Biochemist: The target is a bacterial HEPN domain-containing protein, or possibly one domain of it: MDLNDLQNKGFIKPFKASTSQIRDRLNLAKRDIKTAKRLLGSDTDWAFSIAYNAVLQAARALMFAKGYRPATGEGQHIAAVRFAEVILGKELGDEIYIFDKMRSKRHRIIYDVSGSVSSQETKSAFEFAVRFVEIVEKNLSAE

The starting design is a 72-residue minibinder: MTFEEFLARNPRAGSLAQELIDAAAEHLAEGEYTPETLESEVEWIVQRFDDAGLDLDDVRRYAREKLREALQ

Computed backbone of the complex, before any changes:
Amino acid sequence: MDLNDLQNKGFIKPFKASTSQIRDRLNLAKRDIKTAKRLLGSDTDWAFSIAYNAVLQAARALMFAKGYRPATGEGQHIAAVRFAEVILGKELGDEIYIFDKMRSKRHRIIYDVSGSVSSQETKSAFEFAVRFVEIVEKNLSAE
Amino acid sequence: MTFEEFLARNPRAGSLAQELIDAAAEHLAEGEYTPETLESEVEWIVQRFDDAGLDLDDVRRYAREKLREALQ
Repeated sequence: MDLNDLQNKGFIKPFKASTSQIRDRLNLAKRDIKTAKRLLGSDTDWAFSIAYNAVLQAARALMFAKGYRPATGEGQHIAAVRFAEVILGKELGDEIYIFDKMRSKRHRIIYDVSGSVSSQETKSAFEFAVRFVEIVEKNLSAE
Repeated sequence: MTFEEFLARNPRAGSLAQELIDAAAEHLAEGEYTPETLESEVEWIVQRFDDAGLDLDDVRRYAREKLREALQ
């Protein structure tokens, strides 16, 4: 599966992002990493949710850098997962699965009752988020 | 449904929104408060709610109002 397949299936569409738009998304991701780290010891649900946002914003930065955006507002989280699978799947290996799991879990935490995560689960999600943001930043620099 | 109604019906989301607004207001108060930095903080808040089927312009308007109120 390649980017043309994602576009034809309605996940992404062409978009010419400015350098500042790309940088702003990556900066949002880095800020979320710092915020999630501060919350790890005090509020695991919020730390998890903010770590997920870091992953999402980094994936969006990558999407913008490659000349795309999500095709719809409703599908933008799934589009980010699919895009990251196409571009980074080889580098992330089995870790790409974590992105989609975080997406599902975050939705339950914010919008459902009693969906709390353990400290260990949140720490693992945070560590993935740090690595994912670093991988995206490296990818954007190699272009 | 407006974002304010959504938060009233979803207390966990309301708590997270308030924490994000408070953090953003503190950031703006400690740094430069310009239209650009305000909108950057608004976008930071909005990203937390962008898969709930909400009108994101409504979410932006709410966040912007709350930040301006906090910084009066």

What is the site like?

Structural biologist: It is mostly helical, mixing charged residues such as the target's Arg31, Asp32 and Asp45 with hydrophobic ones such as Leu28, Trp46 and Ile50. All structures and outcomes here are computed, not measured. The starting design, our current lead, has no reliable placement on the target, so its contacts are unknown.

Biochemist: What does Ser15 to Gly do, in the binder's second helix?

Structural biologist: Predicted affinity is about the same. Gly15 only grazes the target's Trp46, and the substitution is not kept.

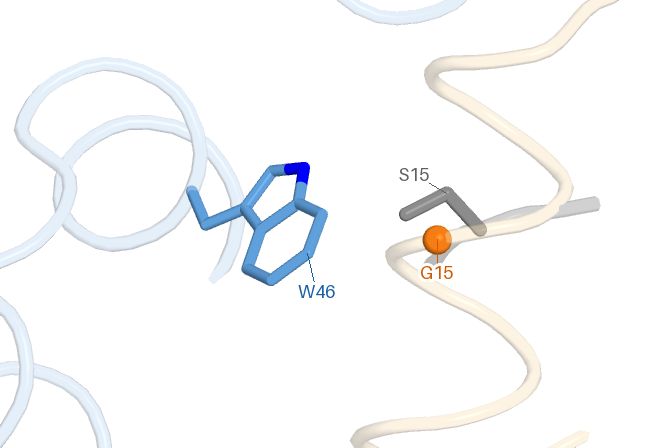
Ser15 to Gly beside target Trp46, with the old side chain gray, the new one orange and target residues blue. Throughout, dashed lines are the polar contacts of just the one model drawn; some don't hold up in repeat predictions, and the text doesn't count them.

Biochemist: And Leu16 to Glu in that helix, with Arg48 to Asn in the third?

Structural biologist: That design is a poorer predicted binder. It has no dependable pose either, so contacts cannot explain the drop or assign it to one substitution.

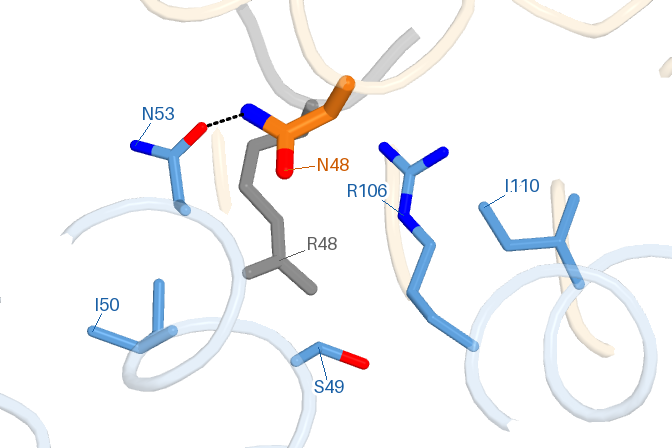
Arg48 to Asn, with target Ser49, Ile50, Asn53, Arg106 and Ile110.

Biochemist: What about Asn10 to His in a binder loop, plus Phe49 to Tyr in the third helix?

Structural biologist: Predicted affinity hardly moves, and the placement remains uncertain.

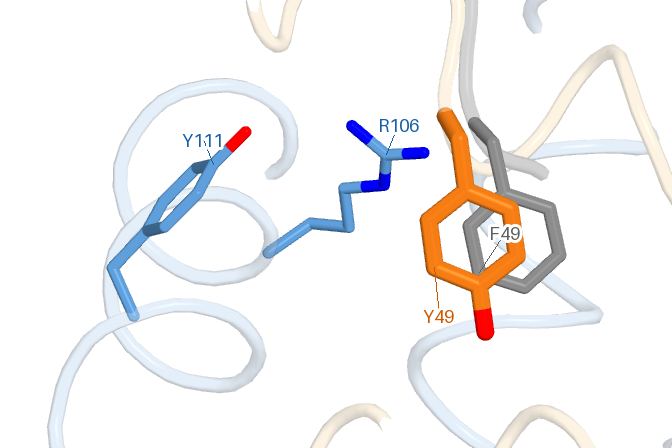
Phe49 to Tyr, with target Arg106 and Tyr111.

Biochemist: Ala13 to Glu, in the second helix?

Structural biologist: Predicted affinity is lower. A small side chain becomes a larger, charged one, but without a trustworthy pose the cause is unclear.

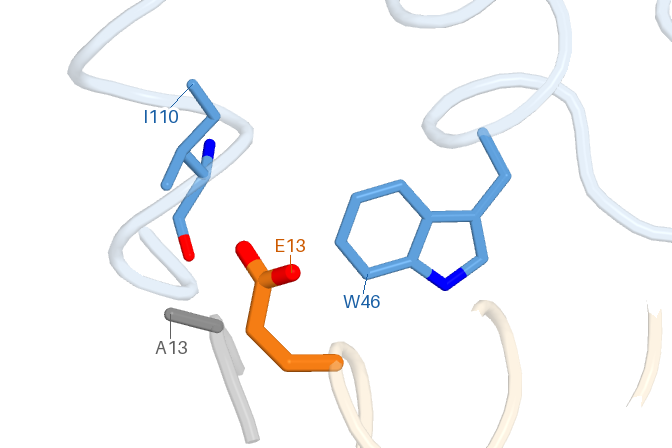
Ala13 to Glu, with target Trp46 and Ile110.

Biochemist: Suppose the substitution is Arg48 to Val, alone.

Structural biologist: It is a comparable predicted binder. Val48 hydrogen-bonds through its backbone to the target's Arg106, which requires no particular side chain. The starting design stays the current lead.

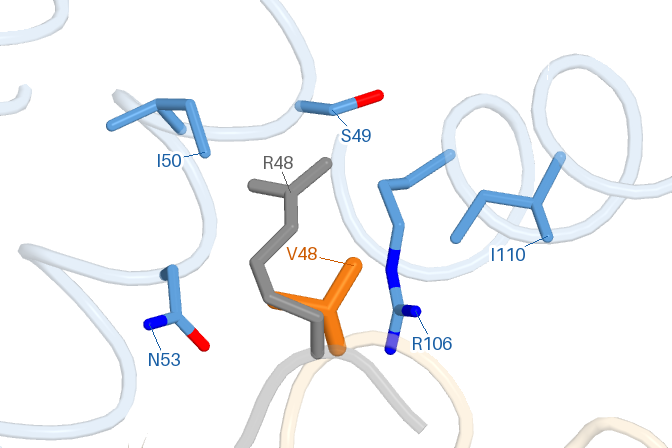
Arg48 to Val, with target Ser49, Ile50, Asn53, Arg106 and Ile110.

Biochemist: And Arg48 to Tyr, with Asp51 to Glu in the following loop?

Structural biologist: There is no real change in predicted affinity, and no settled pose emerges.

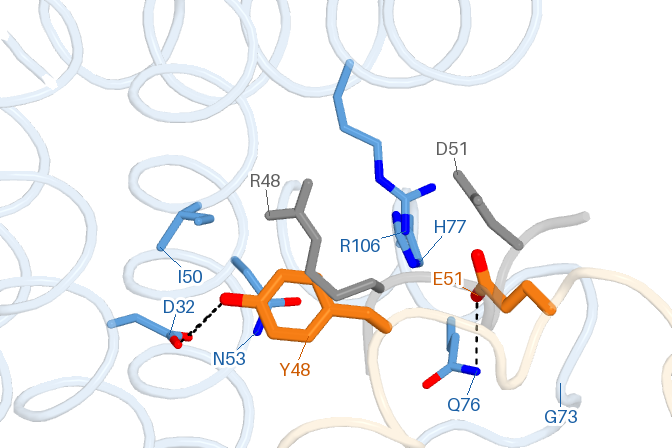
Arg48 to Tyr and Asp51 to Glu, with target Asp32, Ile50, Asn53, Gly73, Gln76, His77 and Arg106.

Biochemist: How does His27 to Asp fare, in the second helix?

Structural biologist: It makes a poorer predicted binder. The binder gains a negative charge, but there are no reliable contacts to account for the result.

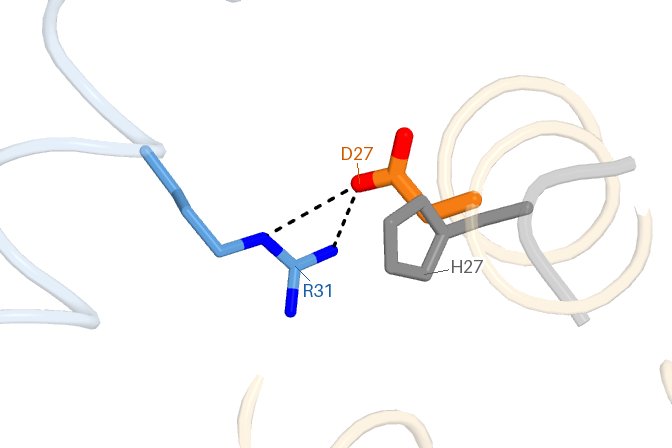
His27 to Asp, with target Arg31.

Biochemist: What about Asp51 to Trp, in the loop?

Structural biologist: Predicted affinity stays level. Even with a large aromatic ring there, the design finds no convincing placement.

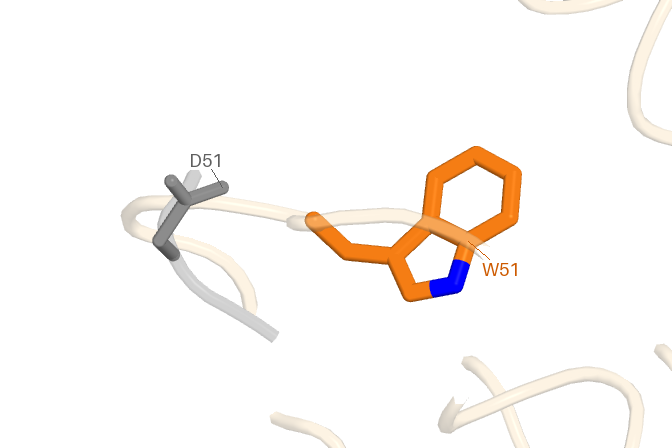
Asp51 to Trp, with the old binder laid onto the new pose and no target residue close enough to draw.

Biochemist: And Glu19 to Val, in the second helix?

Structural biologist: Predicted affinity is higher, and this becomes the current lead. There is now a credible pose, with Val19 resting against the target's Trp46. A small hydrophobic side chain probably suits that ring better than a carboxylate, which is costly to remove from water.

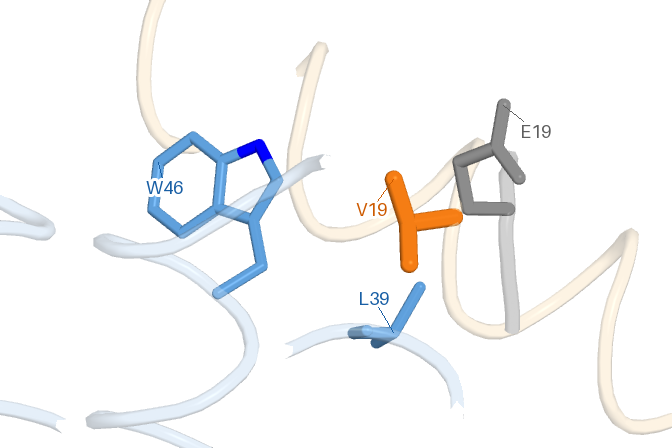
Glu19 to Val, with target Leu39 and Trp46.

Biochemist: With Val19 in place, what about Ala23 to Val and Gln47 to Thr?

Structural biologist: Ala23, in the second helix, just brushes the target's Arg31, Thr35 and Arg38. Gln47, in the third, lies against the target's Gln57 and hydrogen-bonds to it. The design is a better predicted binder, so both substitutions enter the current lead. Val23 packs against target Thr35, while Thr47 only skims target Arg25, Leu28, Asn53 and Gln57. The binder's His27 also gains a hydrogen bond to target Arg31. Valine may fill space that alanine leaves empty, though the two substitutions cannot be credited separately.

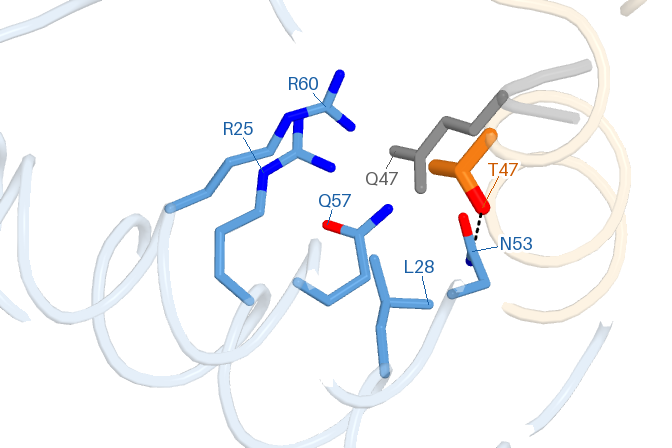
Gln47 to Thr, with target Arg25, Leu28, Asn53, Gln57 and Arg60.

Biochemist: What happens with Glu41 to Lys?

Structural biologist: Glu41, in the third helix, forms a salt bridge with the target's Arg31. With lysine, predicted affinity is far lower, and the pose becomes unreliable. The likely reason is that an attraction turns into repulsion between positive charges.

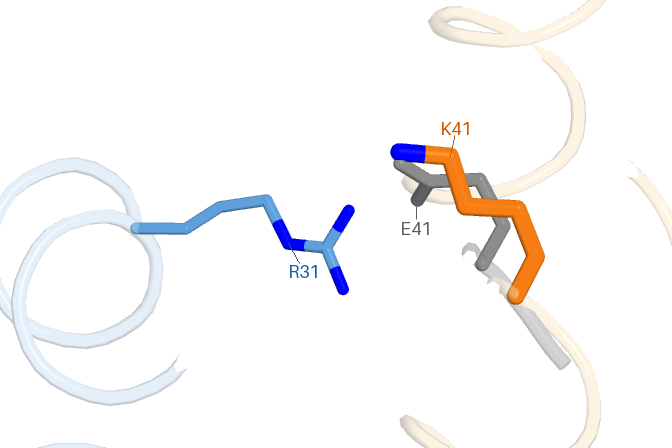
Glu41 to Lys, with target Arg31.

Biochemist: And Arg12 to Leu, in the second helix?

Structural biologist: Arg12 makes a salt bridge with the target's Asp45, lies against its Trp46 and hydrogen-bonds to the backbone of its Ile109. The leucine design is a much poorer predicted binder and has no stable placement. Leucine offers hydrophobic surface but neither charge nor side-chain hydrogen bonding, which this spot seems to need.

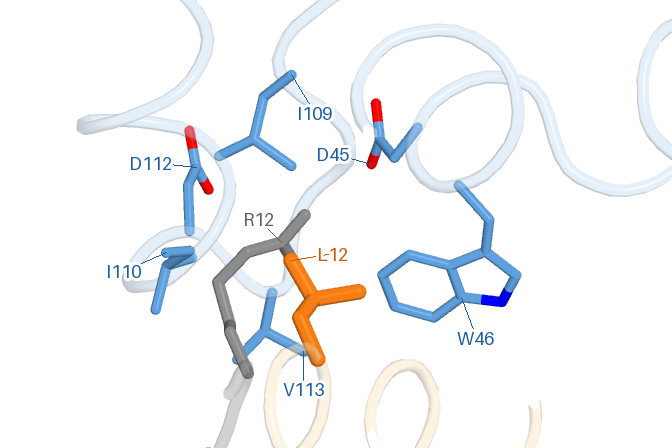
Arg12 to Leu, with target Asp45, Trp46, Ile109, Ile110, Asp112 and Val113.

Biochemist: What about Arg48 to His?

Structural biologist: In the current lead, Arg48 forms a salt bridge with the target's Asp32, packs against its Ile50 and Asn53, and makes a backbone hydrogen bond to its Arg106. Predicted affinity is far higher with histidine, and this design takes over as the current lead. His48 hydrogen-bonds to Asp32 and Asn53, still packs against Asn53 and keeps the backbone bond. The binder's Leu16 now meets target Ile50, and its Thr47 meets target Leu28.

The compact polar ring may satisfy both partners while letting its neighbours settle closer. Shortness alone may not suffice, since valine and asparagine bring no gain, although those designs use the starting sequence and asparagine comes with another substitution.

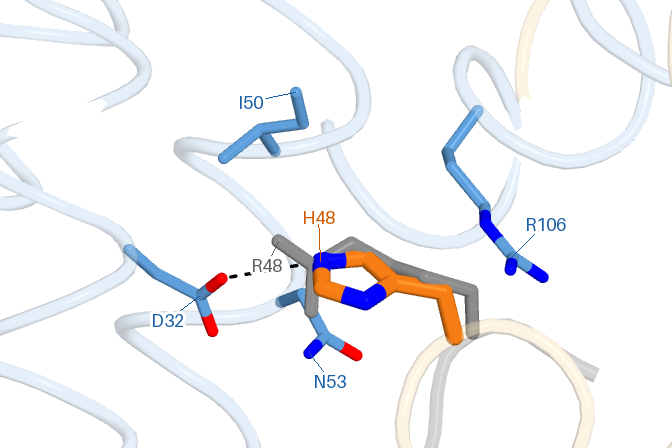
Arg48 to His, with target Asp32, Ile50, Asn53 and Arg106.

Biochemist: What does Ser15 to Gly do in this background?

Structural biologist: Here Ser15 sits against the target's Trp46. Predicted affinity is essentially unchanged, so serine stays. Gly15 scarcely reaches the ring, but the binder's Val19 gains contact with it, perhaps compensating.

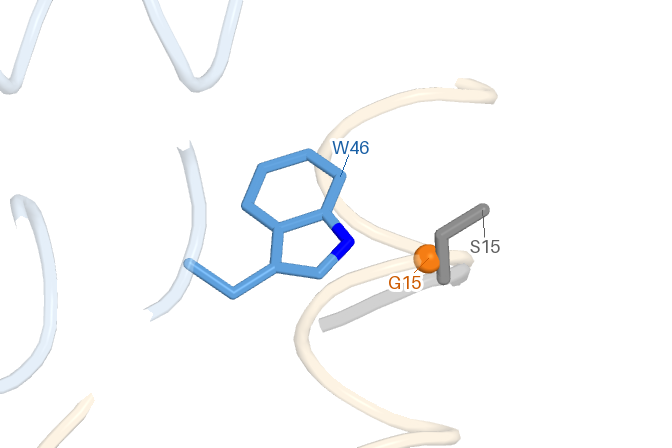
Ser15 to Gly, with target Trp46.

Biochemist: And Glu26 to Gln together with Glu41 to Val?

Structural biologist: Glu26, in the second helix, forms a salt bridge with the target's Arg38, as Glu41 does with its Arg31. The design is an equivalent predicted binder and is not carried forward. Gln26 hydrogen-bonds to Arg38, and Val41 makes only glancing contact with Arg31. The binder's His27 loses its hold on Arg31, while its Val19 gains target Trp46. These salt bridges appear dispensable, which suggests that lysine at 41 hurts mainly through its positive charge.

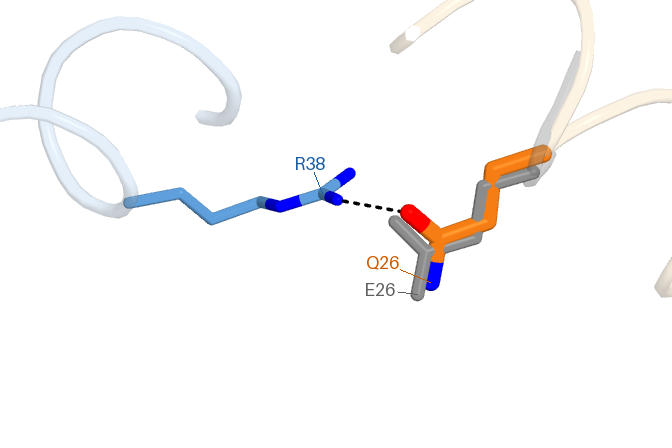
Glu26 to Gln, with target Arg38.

Biochemist: What about Phe6 to Leu with Arg12 to Ser?

Structural biologist: Phe6, in the first helix, packs against the target's Tyr111. Arg12 has its earlier contacts and now also touches target Ile110. Predicted affinity is lower, so the current lead stands. Leu6 makes no consistent contact. Ser12 keeps the packing with Trp46 and Ile110 and the bond to the Ile109 backbone, but loses the Asp45 salt bridge. Elsewhere, binder Val19 gains target Trp46, binder Asp50 hydrogen-bonds to target His77, and binder His27 loses its hydrogen bond to target Arg31. Losing either the aromatic contact or the salt bridge could explain the drop.

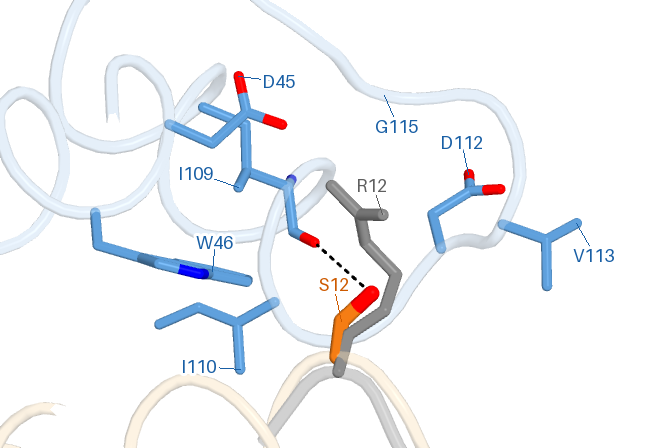
Arg12 to Ser, with target Asp45, Trp46, Ile109, Ile110, Asp112, Val113 and Gly115.

Biochemist: And His27 to Gln?

Structural biologist: His27 lies against the target's Arg31 and hydrogen-bonds to it. Predicted affinity holds steady, and histidine is retained. Gln27 only brushes target Arg31 and Lys34, so the histidine's contacts seem to add little. That leaves the earlier drop with aspartate unexplained.

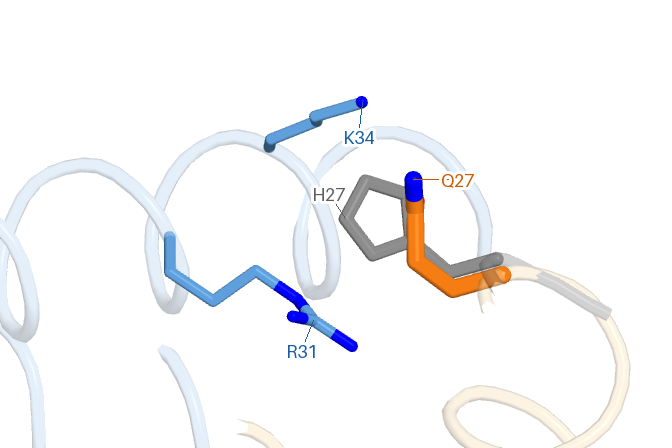
His27 to Gln, with target Arg31 and Lys34.

Biochemist: Which design is best overall?

Structural biologist: The one carrying Glu19 to Val, Ala23 to Val, Gln47 to Thr and Arg48 to His. It is a far better predicted binder than the start, with a confidently modelled interface: MTFEEFLARNPRAGSLAQVLIDVAAEHLAEGEYTPETLESEVEWIVTHFDDAGLDLDDVRRYAREKLREALQ

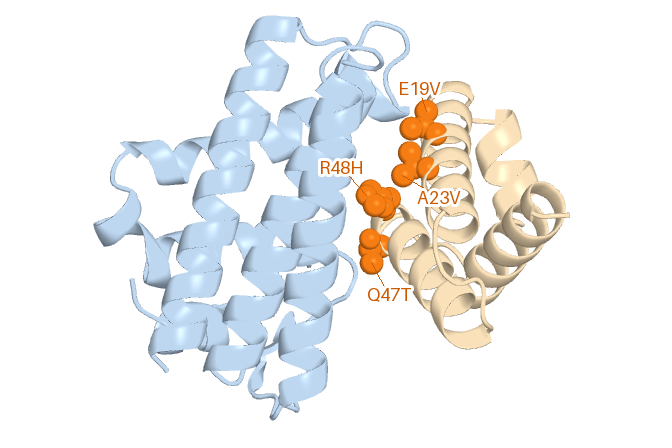
The final complex, with the target pale blue, the binder pale orange and side chains that differ from the start as orange spheres.

Biochemist: So what does this target want from a binder?

Structural biologist: Along the binder's second helix, the predictions favor arginine at 12, pairing with target Asp45, followed by a hydrophobic stripe. Leu16 covers target Trp46, Ile50 and Ile110, Val19 ends up against target Leu39, Leu20 meets target Ile50, and Val23 meets target Thr35.

On the third helix, they favor histidine at 48, hydrogen-bonding to target Asp32 and Asn53. Nearby, Thr47 packs against target Leu28 and Gln57 and hydrogen-bonds to Asn53. Trp44 covers target Leu28, Arg31 and Thr35 and hydrogen-bonds to Asp32, though no design tests it. At the edges, binder Phe6, Asp50 and Asp51 meet target Tyr111, Arg60 and His77, respectively.

Positions 15, 26, 27 and 41 tolerate the neutral replacements tried. The predictions argue most strongly against a positive charge at 41, facing target Arg31, and against leucine at 12. They also disfavor glutamate at 19 and, on weaker evidence without reliable poses, acidic side chains at 13 and 27.